Student: What is the target, and where is its site?

Tutor: It is a bacterial Nudix hydrolase domain-containing protein. The site includes the target's acidic helix residues E48, E51 and E52, strand residues such as R8, H34, W70 and E79, and a loop carrying E101, P102 and H103.

Student: The binder is a nanobody, and both chains are numbered sequentially.

Target: MSFHYVVRSVVLSENQLLAVRVVGDDKFFLPGGHIEFGEPAKHALRREFQEELGITADVGAFLGAVENEWMEKSERQCEVNLLFTASSPNLVASELVISKEPHLEFLWLPLTEQGLASLYPPSLRTWLVSLAGQKINLENTELVAFWGSDLVKGN

Starting binder: QVQLAETGGGLVQPGGARTLSCAASESDFSKLIMGWYRQAPGKPRELVAEIFPDGKTYYGDSLKGRFTISRDNAANTVNLQMNNLAPEDTALYYCNAVSVRIFGFRKYWGQGTQVTVSS

How are mutations judged?

Tutor: Every structure and outcome is computed, with nothing measured in a lab. Each variant is made from the best design so far and compared with it.

Student: Does F103E, in CDR3, weaken or strengthen the association?

Tutor: Neither, in the prediction, so it isn't kept. The binder's F103 packs against the target's N68, W70 and Y120, while glutamate retains only W70. The ring appears dispensable.

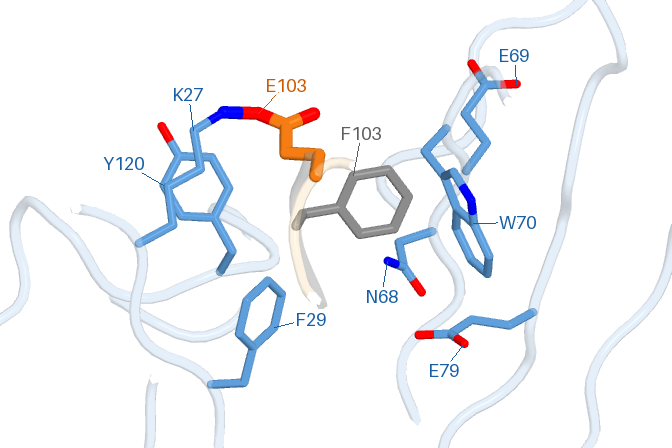
F103E near the target's N68, W70 and Y120, with the old side chain gray, the new one orange and target residues blue. The close-ups each come from a single predicted structure, whose polar contacts are dashed; the text goes by what most predictions agree on, which may be fewer bonds.

Student: Assume I33P and G104R were introduced. Is binding predicted to drop?

Tutor: Yes, sharply, and the model cannot place the binder reliably. Originally, I33 in CDR1 grazes the target's V22 and H103, and G104 in CDR3 grazes its F29. Proline might distort the backbone or arginine crowd the interface.

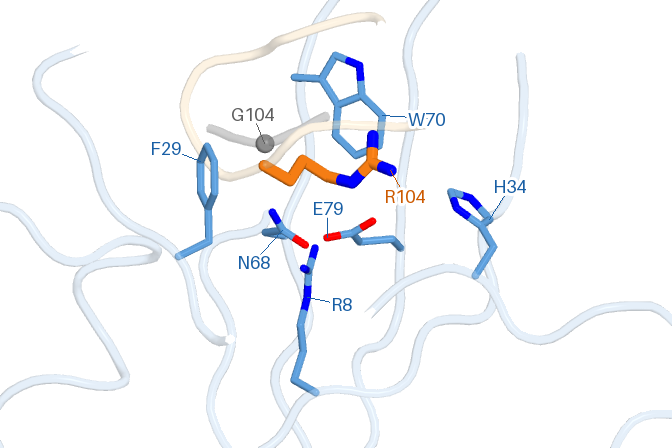
G104R near the target's R8 and F29.

Student: Should I expect F103M to boost binding?

Tutor: Yes, a boost is predicted, making this the best design so far. Methionine keeps the target's W70 and Y120 and trades N68 for K27 and F29. Its flexible, nonpolar chain may fit this aromatic patch more easily.

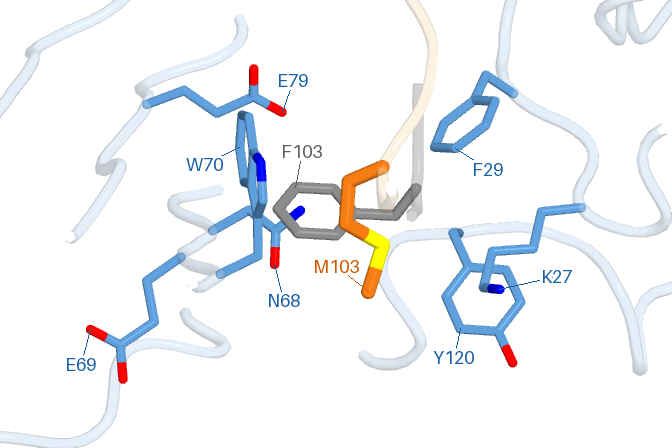
F103M among the target's K27, F29, W70 and Y120.

Student: What does R106S do to binding?

Tutor: It is predicted to weaken it. The binder's R106 in CDR3 lies against the target's H4 and H34, whereas serine only brushes W70, probably being too short to replace that packing.

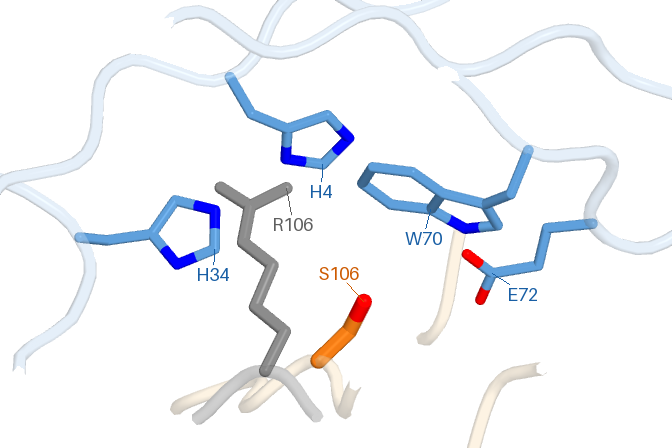
R106S near the target's H4, H34 and W70.

Student: Do R101Y and F105R together weaken or strengthen the association?

Tutor: They strengthen it greatly in the model, giving a new best design so far. The binder's R101 packs against the target's W70 and E72; tyrosine packs against H34, W70 and E79 and hydrogen-bonds to R8 and E79. The binder's F105 touches the target's V22 and L104; arginine keeps L104, adding salt bridges to E52 and E101 and a hydrogen bond to H103. Both changes supply polar partners, so neither earns sole credit.

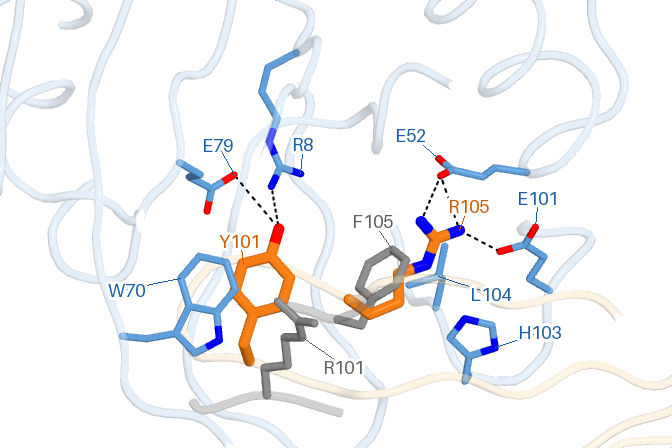
R101Y and F105R with the target's R8, E52, E79 and E101.

Student: With I33L and G104R, is binding predicted to drop?

Tutor: Yes, steeply, with no trustworthy pose. Beforehand, the binder's I33 rests on the target's H103, and its G104 skims the target's R8 and F29. G104R features in both collapses, suggesting crowding or repulsion from R8, though it isn't isolated.

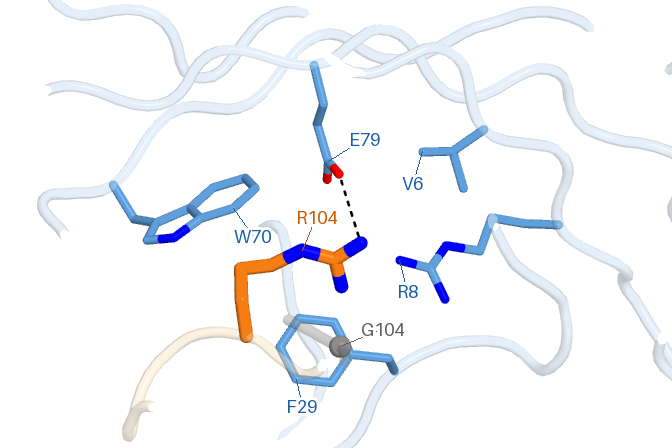
G104R beside the target's R8, F29 and W70.

Student: Should I expect a boost from I33L with V98I?

Tutor: No, expect a decline. Both binder positions pack against the target's H103 before and after, so the contacts don't explain it. The pose survives I33L here, adding to the suspicion of G104R.

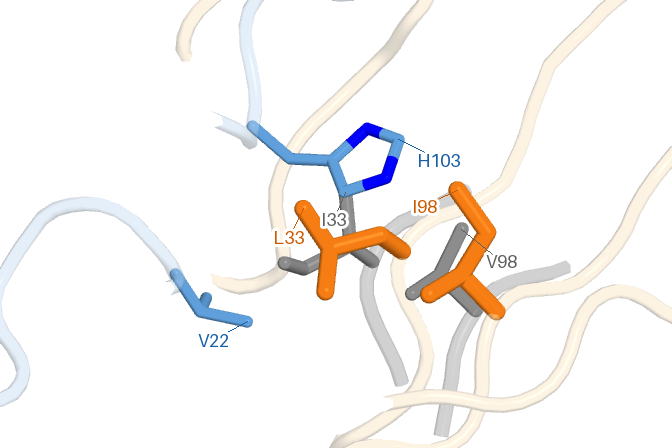
I33L and V98I near the target's V22 and H103.

Student: What do G104H and Y108H do?

Tutor: They greatly weaken predicted binding. Binder position 108 has no lasting contact either way. Unlike glycine, the binder's H104 hydrogen-bonds to the target's R8 and E79 and touches W70, but the binder's Y101 loses those same bonds. Histidine seems to displace a better partner.

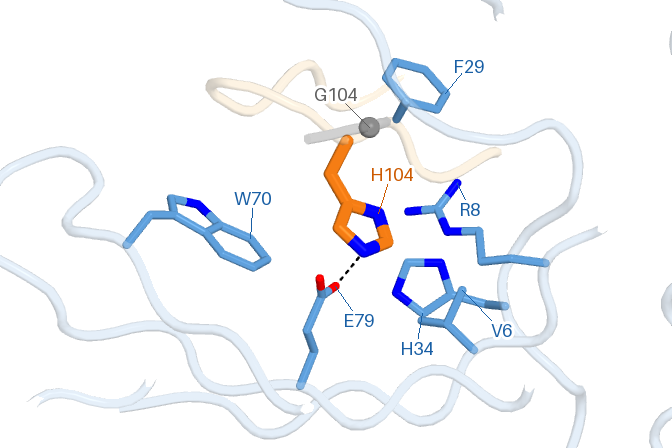
G104H with the target's R8, W70 and E79.

Student: Do Y58M and V98Y weaken or strengthen the association?

Tutor: They weaken it severely in the prediction, leaving the pose uncertain. The binder's Y58 in CDR2 normally rests on the target's P102, and its V98 on the target's H103. Losing one ring or squeezing in another could spoil the fit to that loop.

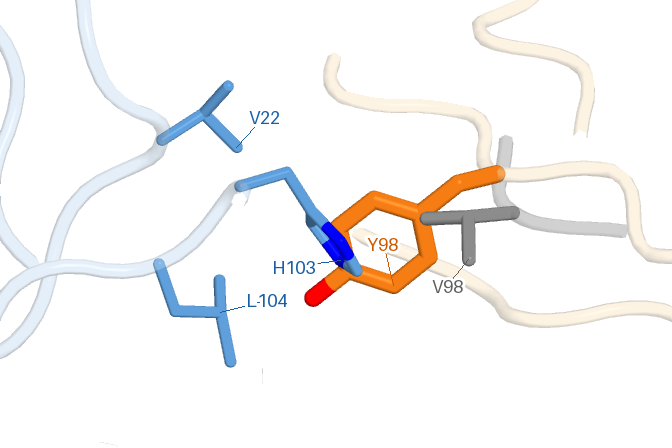
V98Y near the target's V22, H103 and L104.

Student: Assume F52L were introduced. Is binding predicted to drop?

Tutor: No, it's predicted to stay level, and F52 stays. This CDR2 ring touches the target's H103 and leucine makes no lasting contact, so that packing seems to matter little.

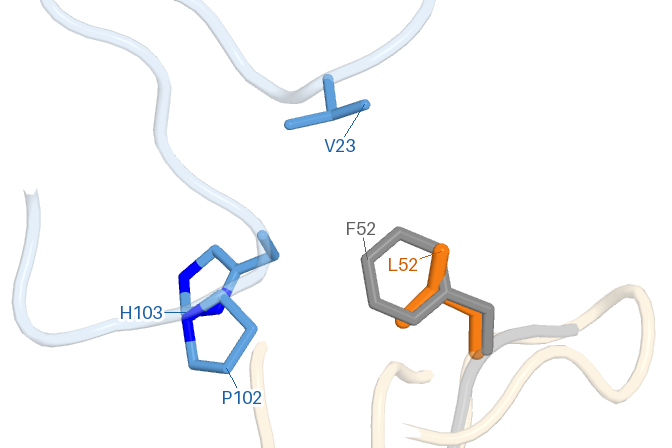
F52L near the target's P102 and H103.

Student: Should I expect Y101W to boost binding?

Tutor: No, a decline is predicted. Tryptophan still packs against the target's H34 and W70 but loses the hydrogen bonds to R8 and E79. That points to the value of tyrosine's hydroxyl, which can both donate and accept.

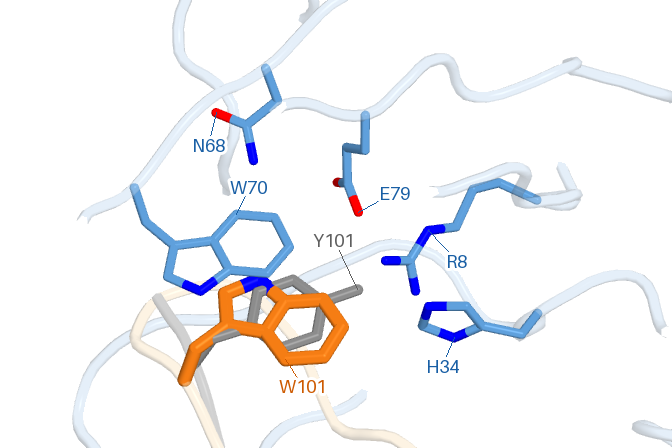
Y101W with the target's R8, H34, W70 and E79.

Student: What do V100T and M103F do?

Tutor: Nothing notable; predicted binding holds steady and neither is kept. Threonine touches the target's V22 as valine does. Phenylalanine retains methionine's current packing with the target's N68, Y120 and P121 and its backbone hydrogen bond to R8, and adds W70. Methionine's earlier advantage may depend on context.

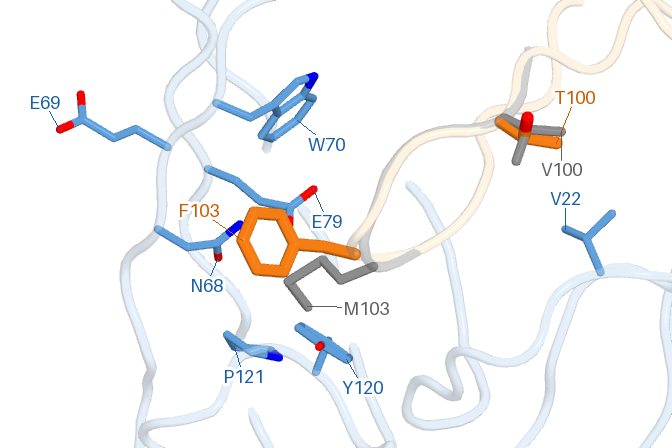
V100T and M103F with the target's V22, N68, W70 and Y120.

Student: Does G104L weaken or strengthen the association?

Tutor: It weakens it greatly in the model. Leucine gains packing that glycine lacks, against the target's H4, V6, H34 and W70, yet the binder's Y101 again loses its bonds to R8 and E79. With arginine and histidine, this suggests that bulk here disrupts CDR3's fit.

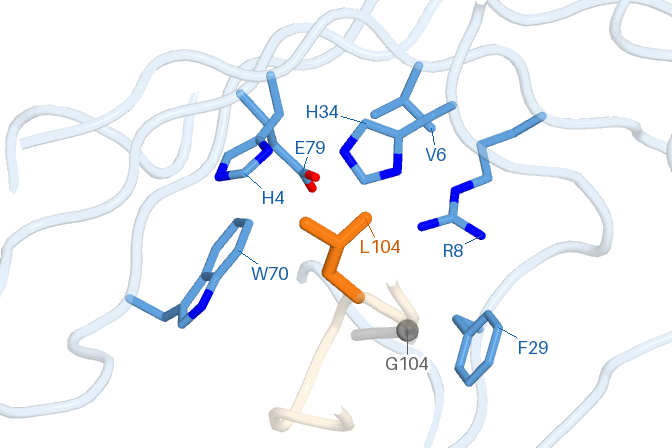
G104L among the target's H4, V6, H34 and W70.

Student: With D28I and Y58L, is binding predicted to drop?

Tutor: Yes, heavily. Binder position 28 in CDR1 still touches the target's K73, and position 58 its P102. However, the binder's E26 loses its salt bridge to K73, and its R105 the bond to the target's H103. The interface may shift, but neither mutation can be singled out.

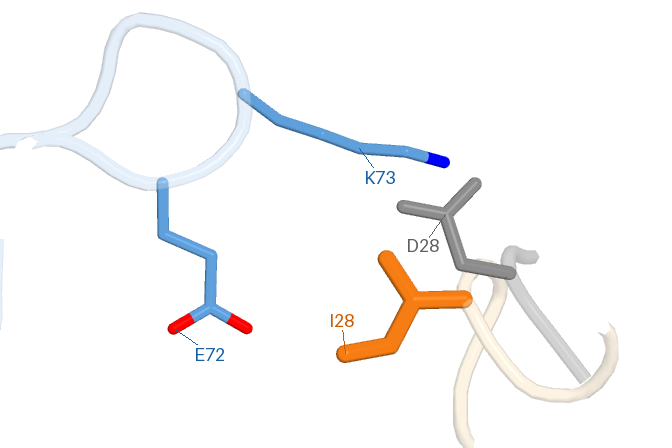
D28I near the target's E72 and K73.

Student: Should I expect Y101K to boost binding?

Tutor: No, expect a large decline. Lysine holds none of tyrosine's contacts with the target's R8, H34, W70 and E79. Losing both ring and hydroxyl plausibly explains why it fares worse than tryptophan.

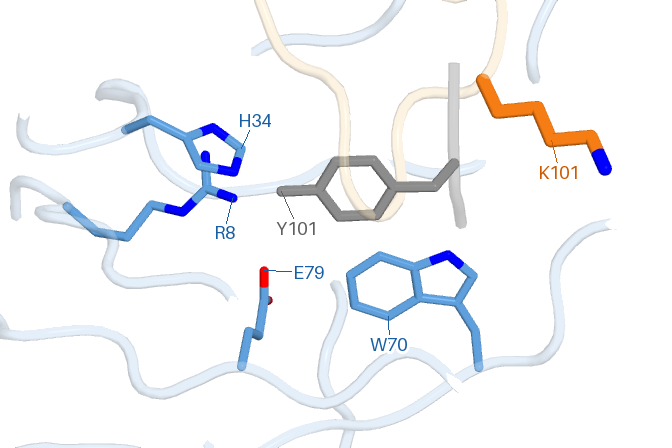
Y101K near the target's R8, H34, W70 and E79.

Student: What do D28S and M103V do?

Tutor: Predicted binding holds steady, and neither is adopted. Serine hydrogen-bonds to the target's K73, where aspartate packs. Valine keeps only methionine's contact with the target's Y120. Both positions seem tolerant, though the effects could offset each other.

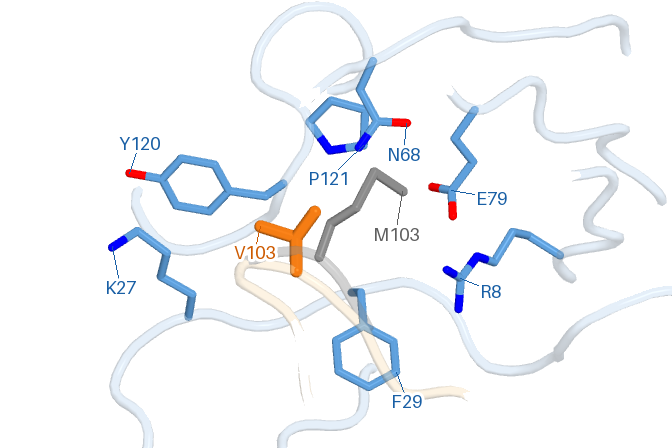
M103V near the target's R8, N68, Y120 and P121.

Student: Does D28E weaken or strengthen the association?

Tutor: Neither, by prediction, so aspartate stays. Glutamate carries the same charge and packs against the target's K73 too, apparently gaining nothing from its length.

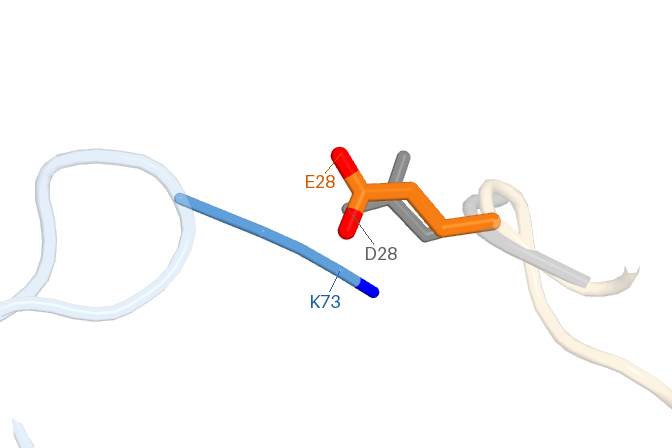
D28E beside the target's K73.

Student: Assume K107L were introduced. Is binding predicted to drop?

Tutor: Yes, it's predicted to drop. The binder's K107 in CDR3 forms salt bridges with the target's E48, E51 and E101. Leucine merely grazes the target's E101 and H103, with no charge to offer that acidic cluster.

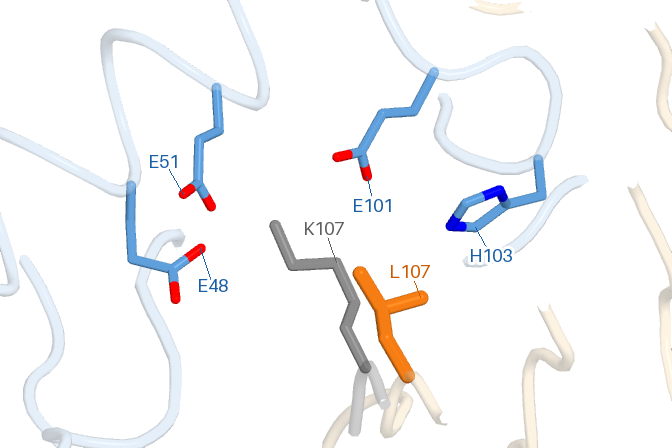
K107L near the target's E48, E51, E101 and H103.

Student: Which design is best overall?

Tutor: The one carrying R101Y, F103M and F105R. Its modelled interface is confident, and it is predicted to bind far better than the start.

Final binder: QVQLAETGGGLVQPGGARTLSCAASESDFSKLIMGWYRQAPGKPRELVAEIFPDGKTYYGDSLKGRFTISRDNAANTVNLQMNNLAPEDTALYYCNAVSVYIMGRRKYWGQGTQVTVSS

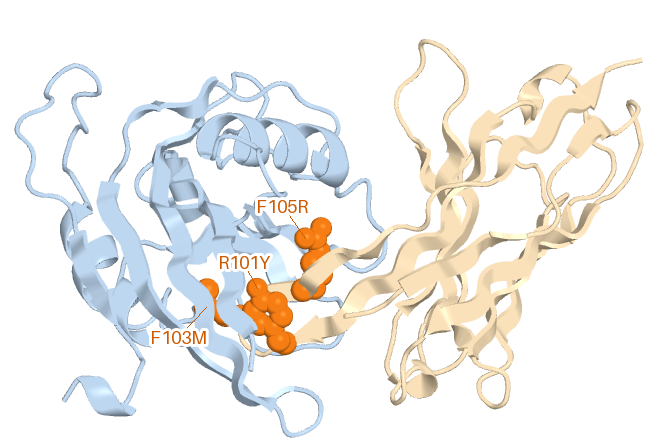
The final complex, with the target pale blue, the binder pale orange and the changed side chains as orange spheres.

Student: What does this target want from a binder?

Tutor: The predictions favor a CDR3 that combines packing with matched polar groups. They favor tyrosine at binder position 101, bonding to the target's R8 and E79, with glycine at 104 apparently leaving it room. They favor positive charge at 107 for the target's glutamates, and probably at 105, although that arginine is never tested alone. Arginine at 106 beats serine against the target's H34.

Binder position 103 tolerates variety, with methionine ahead in one setting, and 28 and 52 accept some substitutions. The binder's I33, Y58 and V98, against the target's P102 and H103, look best left alone, though that evidence comes from paired mutations. Above all, the predictions argue against bulk at binder position 104 and against new contacts that cost its Y101 those hydrogen bonds.